# Nanobody mutations against Arthrobacter NedR

The target is NedR, a putative transcriptional regulatory protein from an unclassified Arthrobacter: MDVRQALESGLIGSSMDVMTAEQLALIEEAVKRMEELAASGENFVAADAEFHRRLFEPLNNELLINLMGVFWKVYRKIHVEIGSDNEDLVATAAMHRSIYTAVATGDKLAAAELLNRHFDGIRRRISEAVAV

The starting binder, a nanobody numbered sequentially along its chain: QVQLQESGGGLVQPGGSLRLSCAASGTTSKYYGMGWYRQAPGKERELVASIISPARTIYAESVEGRFTISRDNVKNTLYLQMNSLKPEDTAMYYCRDLIDDSWGQGTQVTVSS

Predicted structure:
């Protein structure tokens, strides 16, 4: 988590510099899918993975995308082992919408800060689940 | 974000209405992610309604059509209009900032004849 957090929060401004409107629309598509699934109480691990991948596709760096794929596989295994009952899907979807909004409005500092907060929340949930 | 204060709870007859308010003070966020939750005695806390984007509101099935969530960006206040109240709506109602994960202290709603 710490490596992924450093990469995403550190590179989001660079990705935003080269991001096209079409790429931004694909990012919102993932957010809309998460919001839809949250409203029906269904998990959205796949849409979450797509959101983070699409955020950094503008950098056109295959090594980065492959590395993020490895992080997603690790996260998916943790998510399965912890269980997803009563995960705060609505709050998680809202966080992703907030990150998207910062990206869409060109607010690099907010985008990085919200990503950091997002990862801090994930780390807290994992820590609480392991401690029980 | 920093401070959330609920008001507007009380005792009401079945079929009645109440309007809850949640004043947010401190750092003003331009991002969405606020909602109302409730907890009845002996039960788990549940989502009642939330605004997660300009175009997306989410309601629990049990309140859909009876409750309306809204936000006044000028006053930085979140509202929950509760109509056609039922005894099953009796609970402590909490305002939450979903991005900051902040909670108010709650306001009691009691629906009894």
């Amino acid at each position: 988590m710490d490596v992924r957090q450093a990469l995403e929060s550190g590179l989001i401004g660079s990705s935003m510099d080269v991001m096209t409107a079409e790429q931004l629309a694909l990012i919102e598509e993932a957010v809309k899918r998460m919001e839809e699934l949250a409203a029906s109480g269904e998990n959205f691990v796949a849409a979450d993975a797509e959101f983070h991948r699409r955020l950094f596709e503008p950098l056109n760096n295959e090594l980065l995308i492959n590395l993020m794929g490895v992080f997603w596989k690790v996260y998916r295994k943790i998510h399965v082992e912890i269980g997803s009952d009563n995960e705060d899907l609505v709050a998680t979807a809202a966080m992703h919408r907030s990150i998207y909004t910062a990206v869409a409005t060109g607010d690099k500092l907010a985008a990085a800060e919200l990503l950091n907060r997002h990862f801090d929340g994930i780390r807290r949930r994992i820590s609480e689940a392991v401690a029980v | 974000q920093v401070q959330l204060q609920e008001s507007g709870g009380g005792l009401v007859q079945p079929g009645g209405s109440l309007r809850l308010s949640c004043a947010a003070s401190g750092t003003t966020s331009k991002y969405y992610g606020m909602g109302w939750y409730r907890q009845a005695p002996g039960k788990e806390r549940e989502l009642v309604a939330s605004i997660i984007s300009p175009a997306r509101t989410i309601y629990a099935e049990s309140v859909e059509g009876r409750f309306t969530i809204s936000r006044d960006n000028v006053k930085n206040t979140l509202y929950l209009q509760m109509n056609s109240l039922k005894p099953e709506d009796t609970a402590m109602y909490y305002c939450r900032d979903l991005i900051d994960d902040s909670w108010g202290q709650g306001t009691q709603v009691t629906v009894s004849s």

Every structure and every change in binding described here is a prediction, not a measurement.

## S to L at position 50, L to F at position 98, D to I at position 100

Briefly, what do these mutations in CDR2 and CDR3 do to binding?

They impair it severely, according to the prediction. In the starting binder, L98 rests against the target's A91 and A94, while S50 and D100 only graze its V90 and R117. The candidate has no reliable placement on the target. Larger side chains at 50 and 98 may crowd the helix bearing those alanines, though no single mutation can be blamed. The starting design stays.

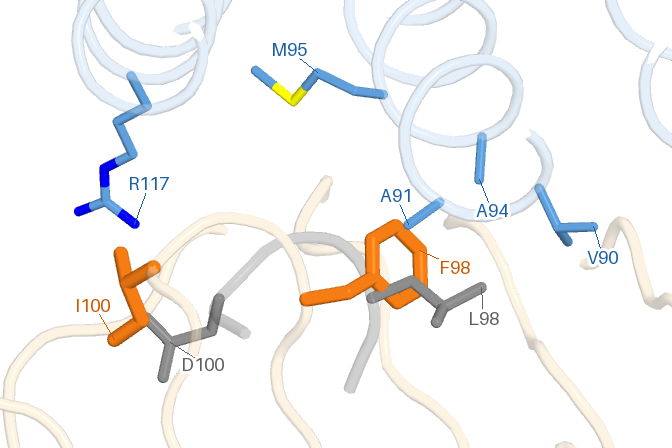
L to F at position 98 and D to I at position 100 are shown with target V90, A91, A94 and R117, with old side chains gray, new ones orange and target residues blue. Throughout, dashed lines are the polar contacts of just the one model drawn; the text goes by what most predictions agree on, which may be fewer bonds.

## I to L at position 52, R to V at position 56, D to Y at position 100

Does this combination confer improved recognition of the target?

Yes, predicted recognition improves. The binder's L52 keeps the contacts that isoleucine made with target E35 and A94, and also reaches A93. V56 still lies against E35, without arginine's salt bridge. In CDR3, Y100 packs against target R117 and forms a backbone hydrogen bond with it, where aspartate hardly made contact.

Aromatic rings pair well with arginine, and the added packing may outweigh the loss of both the salt bridge and a backbone hydrogen bond from binder Y32 to target S98. All three mutations carry forward in the best design so far.

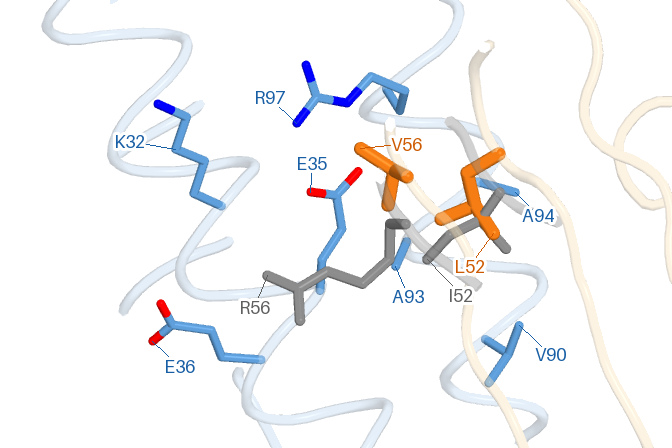
I to L at position 52 and R to V at position 56 are shown with target residues including E35, A93 and A94.

## Y to D at position 32, G to A at position 33, A to T at position 55

Do these changes to CDR1 and CDR2 make the binder bind the target better?

Yes, computed binding goes up. The binder's Y32 only brushed target S98, and D32 makes no lasting contact. A33 lightly meets target A94, which glycine did not, and position 55 stays clear of the target with either residue. Elsewhere, binder L98 gains packing against target V90.

These small shifts do not clearly explain the gain, although alanine is less flexible than glycine and might steady CDR1. All three mutations are kept.

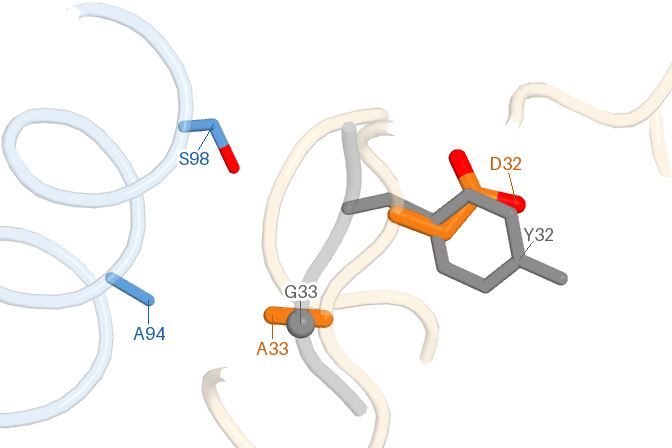
G to A at position 33 and Y to D at position 32 are shown with target A94 and S98.

## Y to D at position 31, Y to G at position 100

Does replacing these two tyrosines improve binding to the target?

No, it is predicted to make binding much worse. In the best design so far, Y31 in CDR1 nestles among the target's T101, A102, D107, A110 and L114. It hydrogen-bonds to T105 and D107, and makes a backbone hydrogen bond to S98. D31 holds none of these contacts, plausibly because a short, negative side chain suits neither the nonpolar residues nor the acidic D107.

G100 keeps only a faint contact with target R117, and the binder's L52 and L98 also lose some packing. Both tyrosines stay.

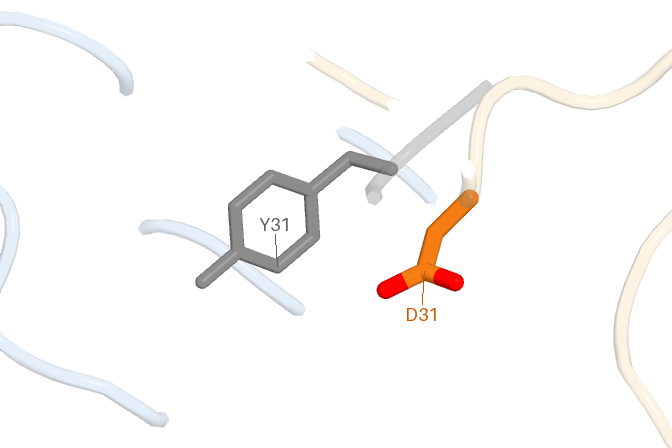
Y to D at position 31 is shown with the old binder overlaid on the new pose and no target residue near enough to draw.

## Y to P at position 31, A to V at position 33, L to A at position 52

Is this candidate a gain, a loss or neutral for binding?

A large predicted loss. No dependable pose emerges, so the explanation rests on the old contacts. Proline lacks both the aromatic ring and the hydroxyl that binder Y31 offers the target around T101 and D107. Alanine at 52 probably falls short of target E35 and A93, while valine adds bulk beside target A94. None of the mutations is adopted.

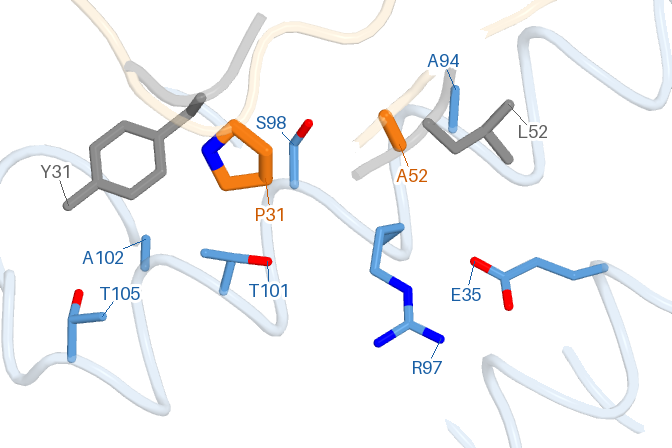
Y to P at position 31 and L to A at position 52 are overlaid on the earlier pose, with target residues including E35, A94, T101 and A102.

## Y to M at position 31, A to V at position 33, S to P at position 53

With these mutations, is binding to the target tightened or loosened?

Greatly loosened, going by the prediction, and the binder cannot be placed with confidence. Methionine could offer nonpolar packing at 31, but it cannot donate tyrosine's hydrogen bond to target D107. Proline may reshape CDR2 where S53 leans on target R97. Valine at 33 again comes with other changes, so its own effect is unknown. The best design so far stands.

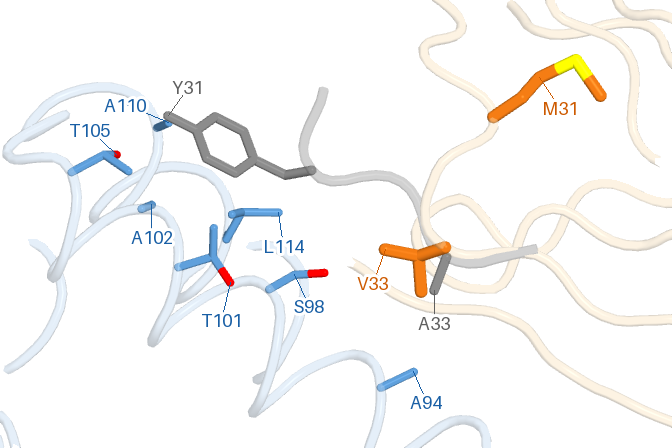
Y to M at position 31 and A to V at position 33 are overlaid on the earlier pose, with target residues including A94, T101, A110 and L114.

## L to N at position 52, I to L at position 58

In short, how do these two CDR2 mutations affect binding?

They impair it in the prediction. The binder's N52 hydrogen-bonds to the backbone of target A94 and lies against R97, in place of leucine's packing on E35, A93 and A94. Its neighbours S53 and V56 lose their contacts with target R97 and E35, respectively.

L58 meets target A39 and V90 just as isoleucine did, which makes position 52 the likelier cause. A new hydrogen bond seems not to repay the lost nonpolar fit. Neither mutation is kept.

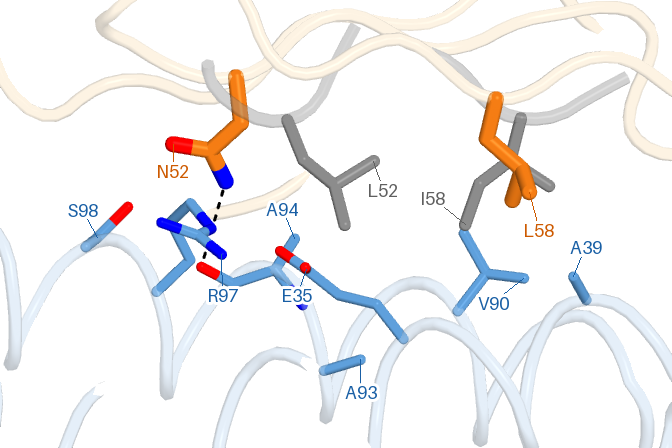
L to N at position 52 and I to L at position 58 are shown with target residues including E35, A39, V90, A94 and R97.

## L to W at position 52, V to N at position 56, D to I at position 101

Does this candidate recognize the target better?

No, predicted recognition worsens sharply, and no trustworthy pose is found. Tryptophan may be too large for the spot that binder L52 fills beside target E35, A93 and A94. The candidate also puts a polar group where V56 lay against E35, and removes the charge of binder D101, which only skimmed target R124. These effects cannot be separated, and all three mutations are dropped.

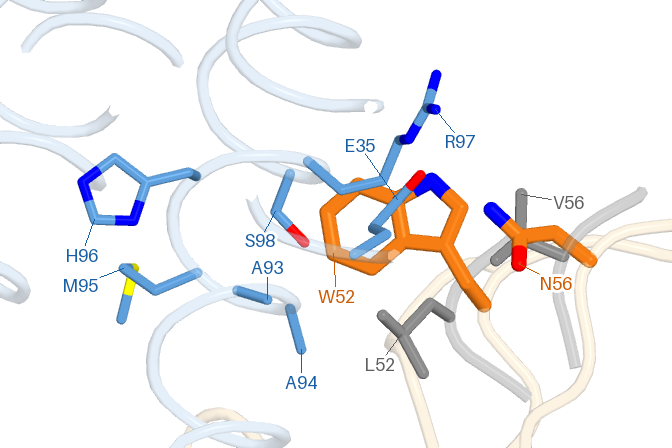
L to W at position 52 and V to N at position 56 are overlaid on the earlier pose, with target residues including E35, A93, A94 and R97.

## L to Y at position 52, Y to D at position 100

Does this pair make the binder hold the target more tightly?

No, it is expected to bind far worse, and its position on the target is uncertain. Aspartate takes away the ring that packed against target R117. Yet the starting binder had D100 and still settled into a pose, which suggests that a bulky ring at 52, beside target A93 and A94, adds trouble of its own. L52 and Y100 remain.

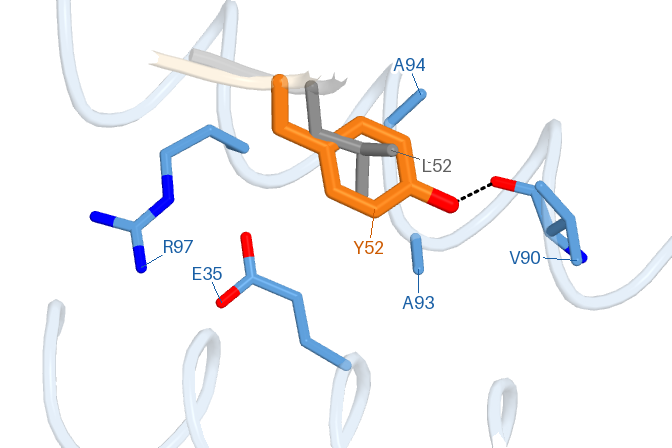
L to Y at position 52 is shown with target E35, V90, A93, A94 and R97.

## D to Y at position 32, V to R at position 56

Does restoring these two starting residues improve binding?

No, it makes computed binding much worse. Neither D32 nor Y32 holds a steady contact with the target. The binder's R56 lies against target E35 as valine did, but its original salt bridge does not return. Meanwhile, binder L52 loses target A93, and binder L98 loses target V90.

The contacts explain little of so large a drop. The result does suggest that at least one of D32 and V56 matters in this design, and both stay.

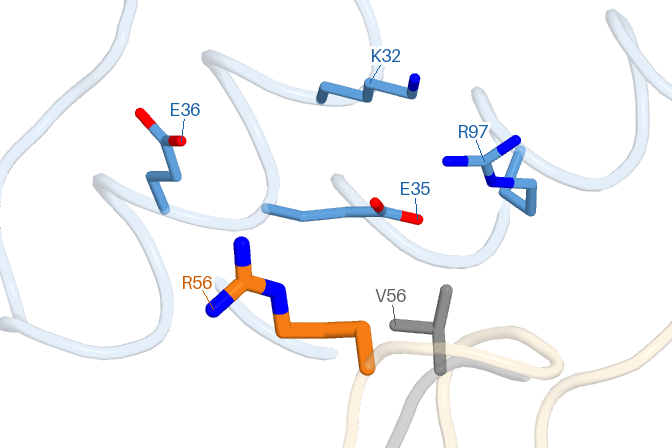
V to R at position 56 is shown with target K32, E35, E36 and R97.

## L to E at position 98, Y to D at position 100

Do these acidic CDR3 residues count as a gain, a loss or neither?

A heavy loss, as modelled. The binder's L98 covered target V90, A91 and A94, whereas E98 keeps only A94, and a charge is probably unwelcome on that nonpolar patch. D100 scarcely reaches target R117 despite their opposite charges.

R117 instead gains a salt bridge from binder D32 and packing from binder I99. That apparently fails to compensate, and the binder's Y31, L47 and L52 also lose contacts with target T105, V90 and A93, respectively. The candidate is set aside.

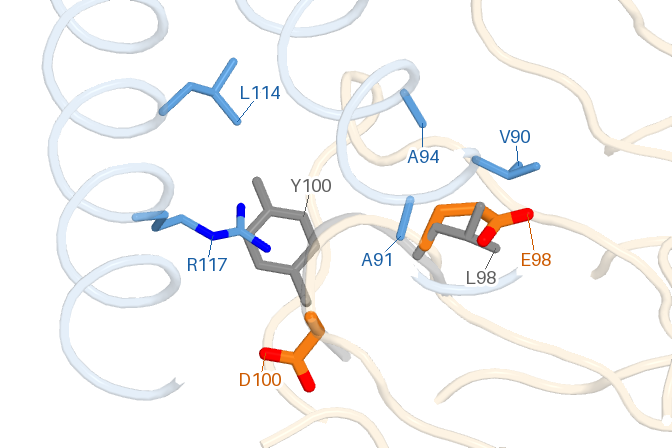
L to E at position 98 and Y to D at position 100 are shown with target V90, A91, A94, L114 and R117.

## Y to L at position 31, A to G at position 33

Do these CDR1 mutations tighten or loosen binding?

They loosen it greatly, by the look of the prediction. The binder's L31 keeps none of tyrosine's contacts, and its L52 and L98 slip off target A93 and V90. G33 grazes target A94 much as alanine did.

Earlier designs had G33 with Y31 engaged, so the missing tyrosine is the stronger suspect. Being hydrophobic seems insufficient at 31, where tyrosine supplies both a flat ring and a hydroxyl. Y31 and A33 stay.

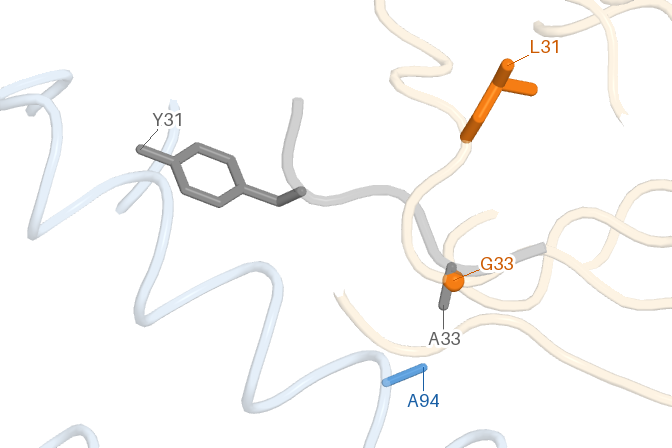
Y to L at position 31 and A to G at position 33 are shown near target A94, with the old binder overlaid on the new pose.

## T to I at position 28, L to M at position 98

Briefly, what happens to binding with these mutations in CDR1 and CDR3?

It improves, according to the prediction. Position 28 has no lasting target contact before or after. The binder's M98 packs against target V90 and A91 but gives up A94. Binder Y31 also loses its hydrogen bond to target T105, while L52 and V56 lose their packing on target A93 and E35, respectively.

The contacts do not account for the improvement. Flexible, nonpolar methionine may settle more comfortably on this patch, but I28 could contribute indirectly. Both join the best design so far.

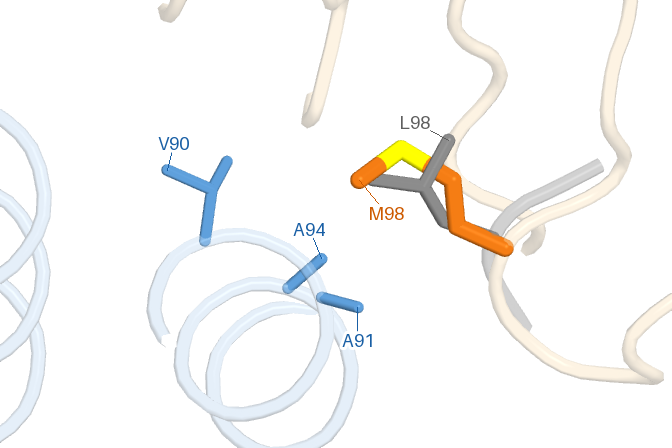
L to M at position 98 is shown with target V90, A91 and A94.

## A to N at position 33, L to F at position 52

Does this pair confer better recognition of the target?

No, recognition is predicted to worsen greatly, with no convincing pose. The binder's A33 sat lightly against target A94 and S98, where asparagine may be too large or too polar. Phenylalanine replaces the leucine that packed on target E35 and A94, and the outcome echoes those with tryptophan and tyrosine. Crowding is a plausible reason, though none of these rings was tried alone. Neither mutation is retained.

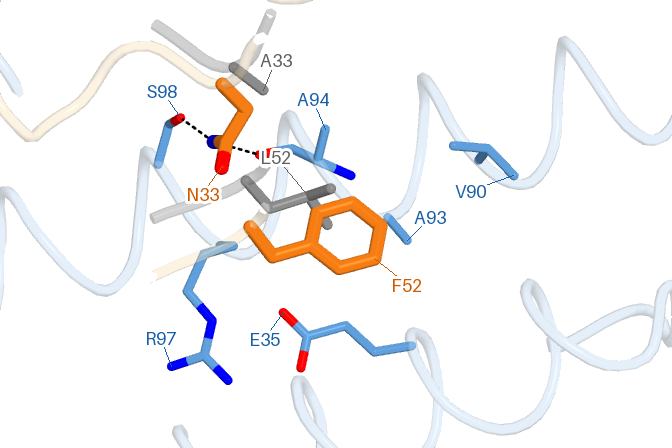
L to F at position 52 and A to N at position 33 are shown with target residues including E35, A93, A94 and S98.

## S to E at position 50, L to M at position 52, R to S at position 96

Do these changes to CDR2 and CDR3 make the binder bind better?

No, it binds far worse in the prediction and cannot be positioned reliably. Serine cannot form the salt bridge that binder R96 made with target D88, and E50 brings a charge close to the nonpolar target V90. Methionine is a milder change for the site beside target E35 and A94, but it cannot be judged apart from the others. The best design so far is unchanged.

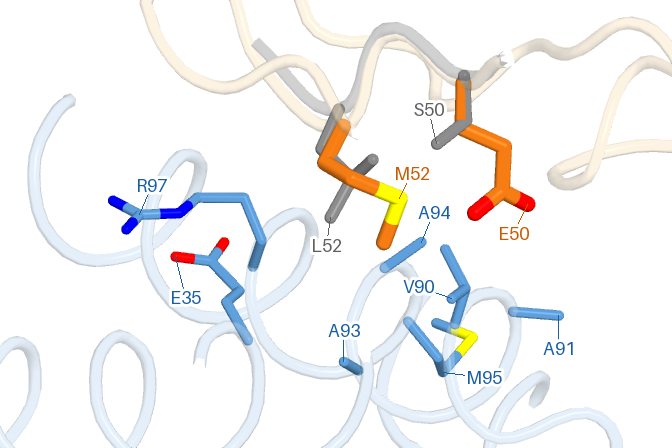
L to M at position 52 and S to E at position 50 are overlaid on the earlier pose, with target residues including E35, V90 and A94.

## The best design and what NedR favors

The best design overall carries I28, D32, A33, L52, T55, V56, M98 and Y100. It has a confidently modelled interface and is predicted to bind far better than the starting nanobody.

Its sequence is: QVQLQESGGGLVQPGGSLRLSCAASGTISKYDAMGWYRQAPGKERELVASILSPTVTIYAESVEGRFTISRDNVKNTLYLQMNSLKPEDTAMYYCRDMIYDSWGQGTQVTVSS

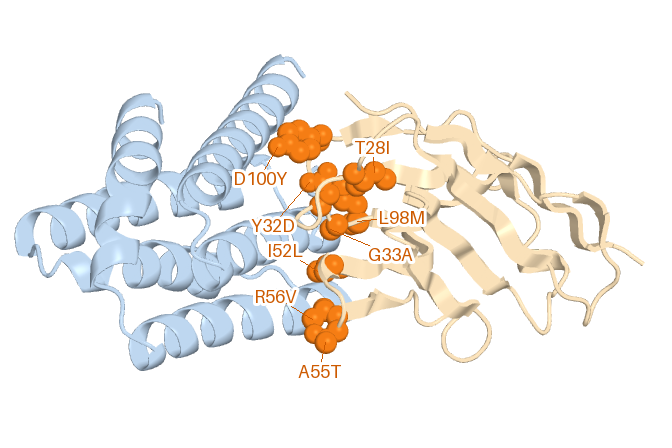
The final complex is shown with the target pale blue, the binder pale orange and the side chains that differ from the start as orange spheres.

What does this target want from a binder?

The predictions favor tyrosine at binder position 31, packed among target T101, A102, A110 and L114 and hydrogen-bonded to D107. They also favor tyrosine at 100, against target R117. Between these sites, medium-sized nonpolar side chains fit the target's helices: leucine at 52 on E35 and A94, methionine or leucine at 98 on V90 and A91, and isoleucine at 99 on M95 and S98. The binder's L47 and I58 also cover target V90, with I58 reaching A39.

Around this core, binder R96 forms a salt bridge and Y37 a hydrogen bond with target D88, while binder S53 rests on target R97. The favored design keeps small residues at 33 and 50, and pairs D32 with V56.

The predictions argue against replacing Y31, putting an aromatic, polar or very small residue at 52, charging the patch around target V90, or giving up Y100 or R96. Every candidate changed several positions at once, so these preferences are inferences, best supported where a pattern recurs, as at 31 and 52.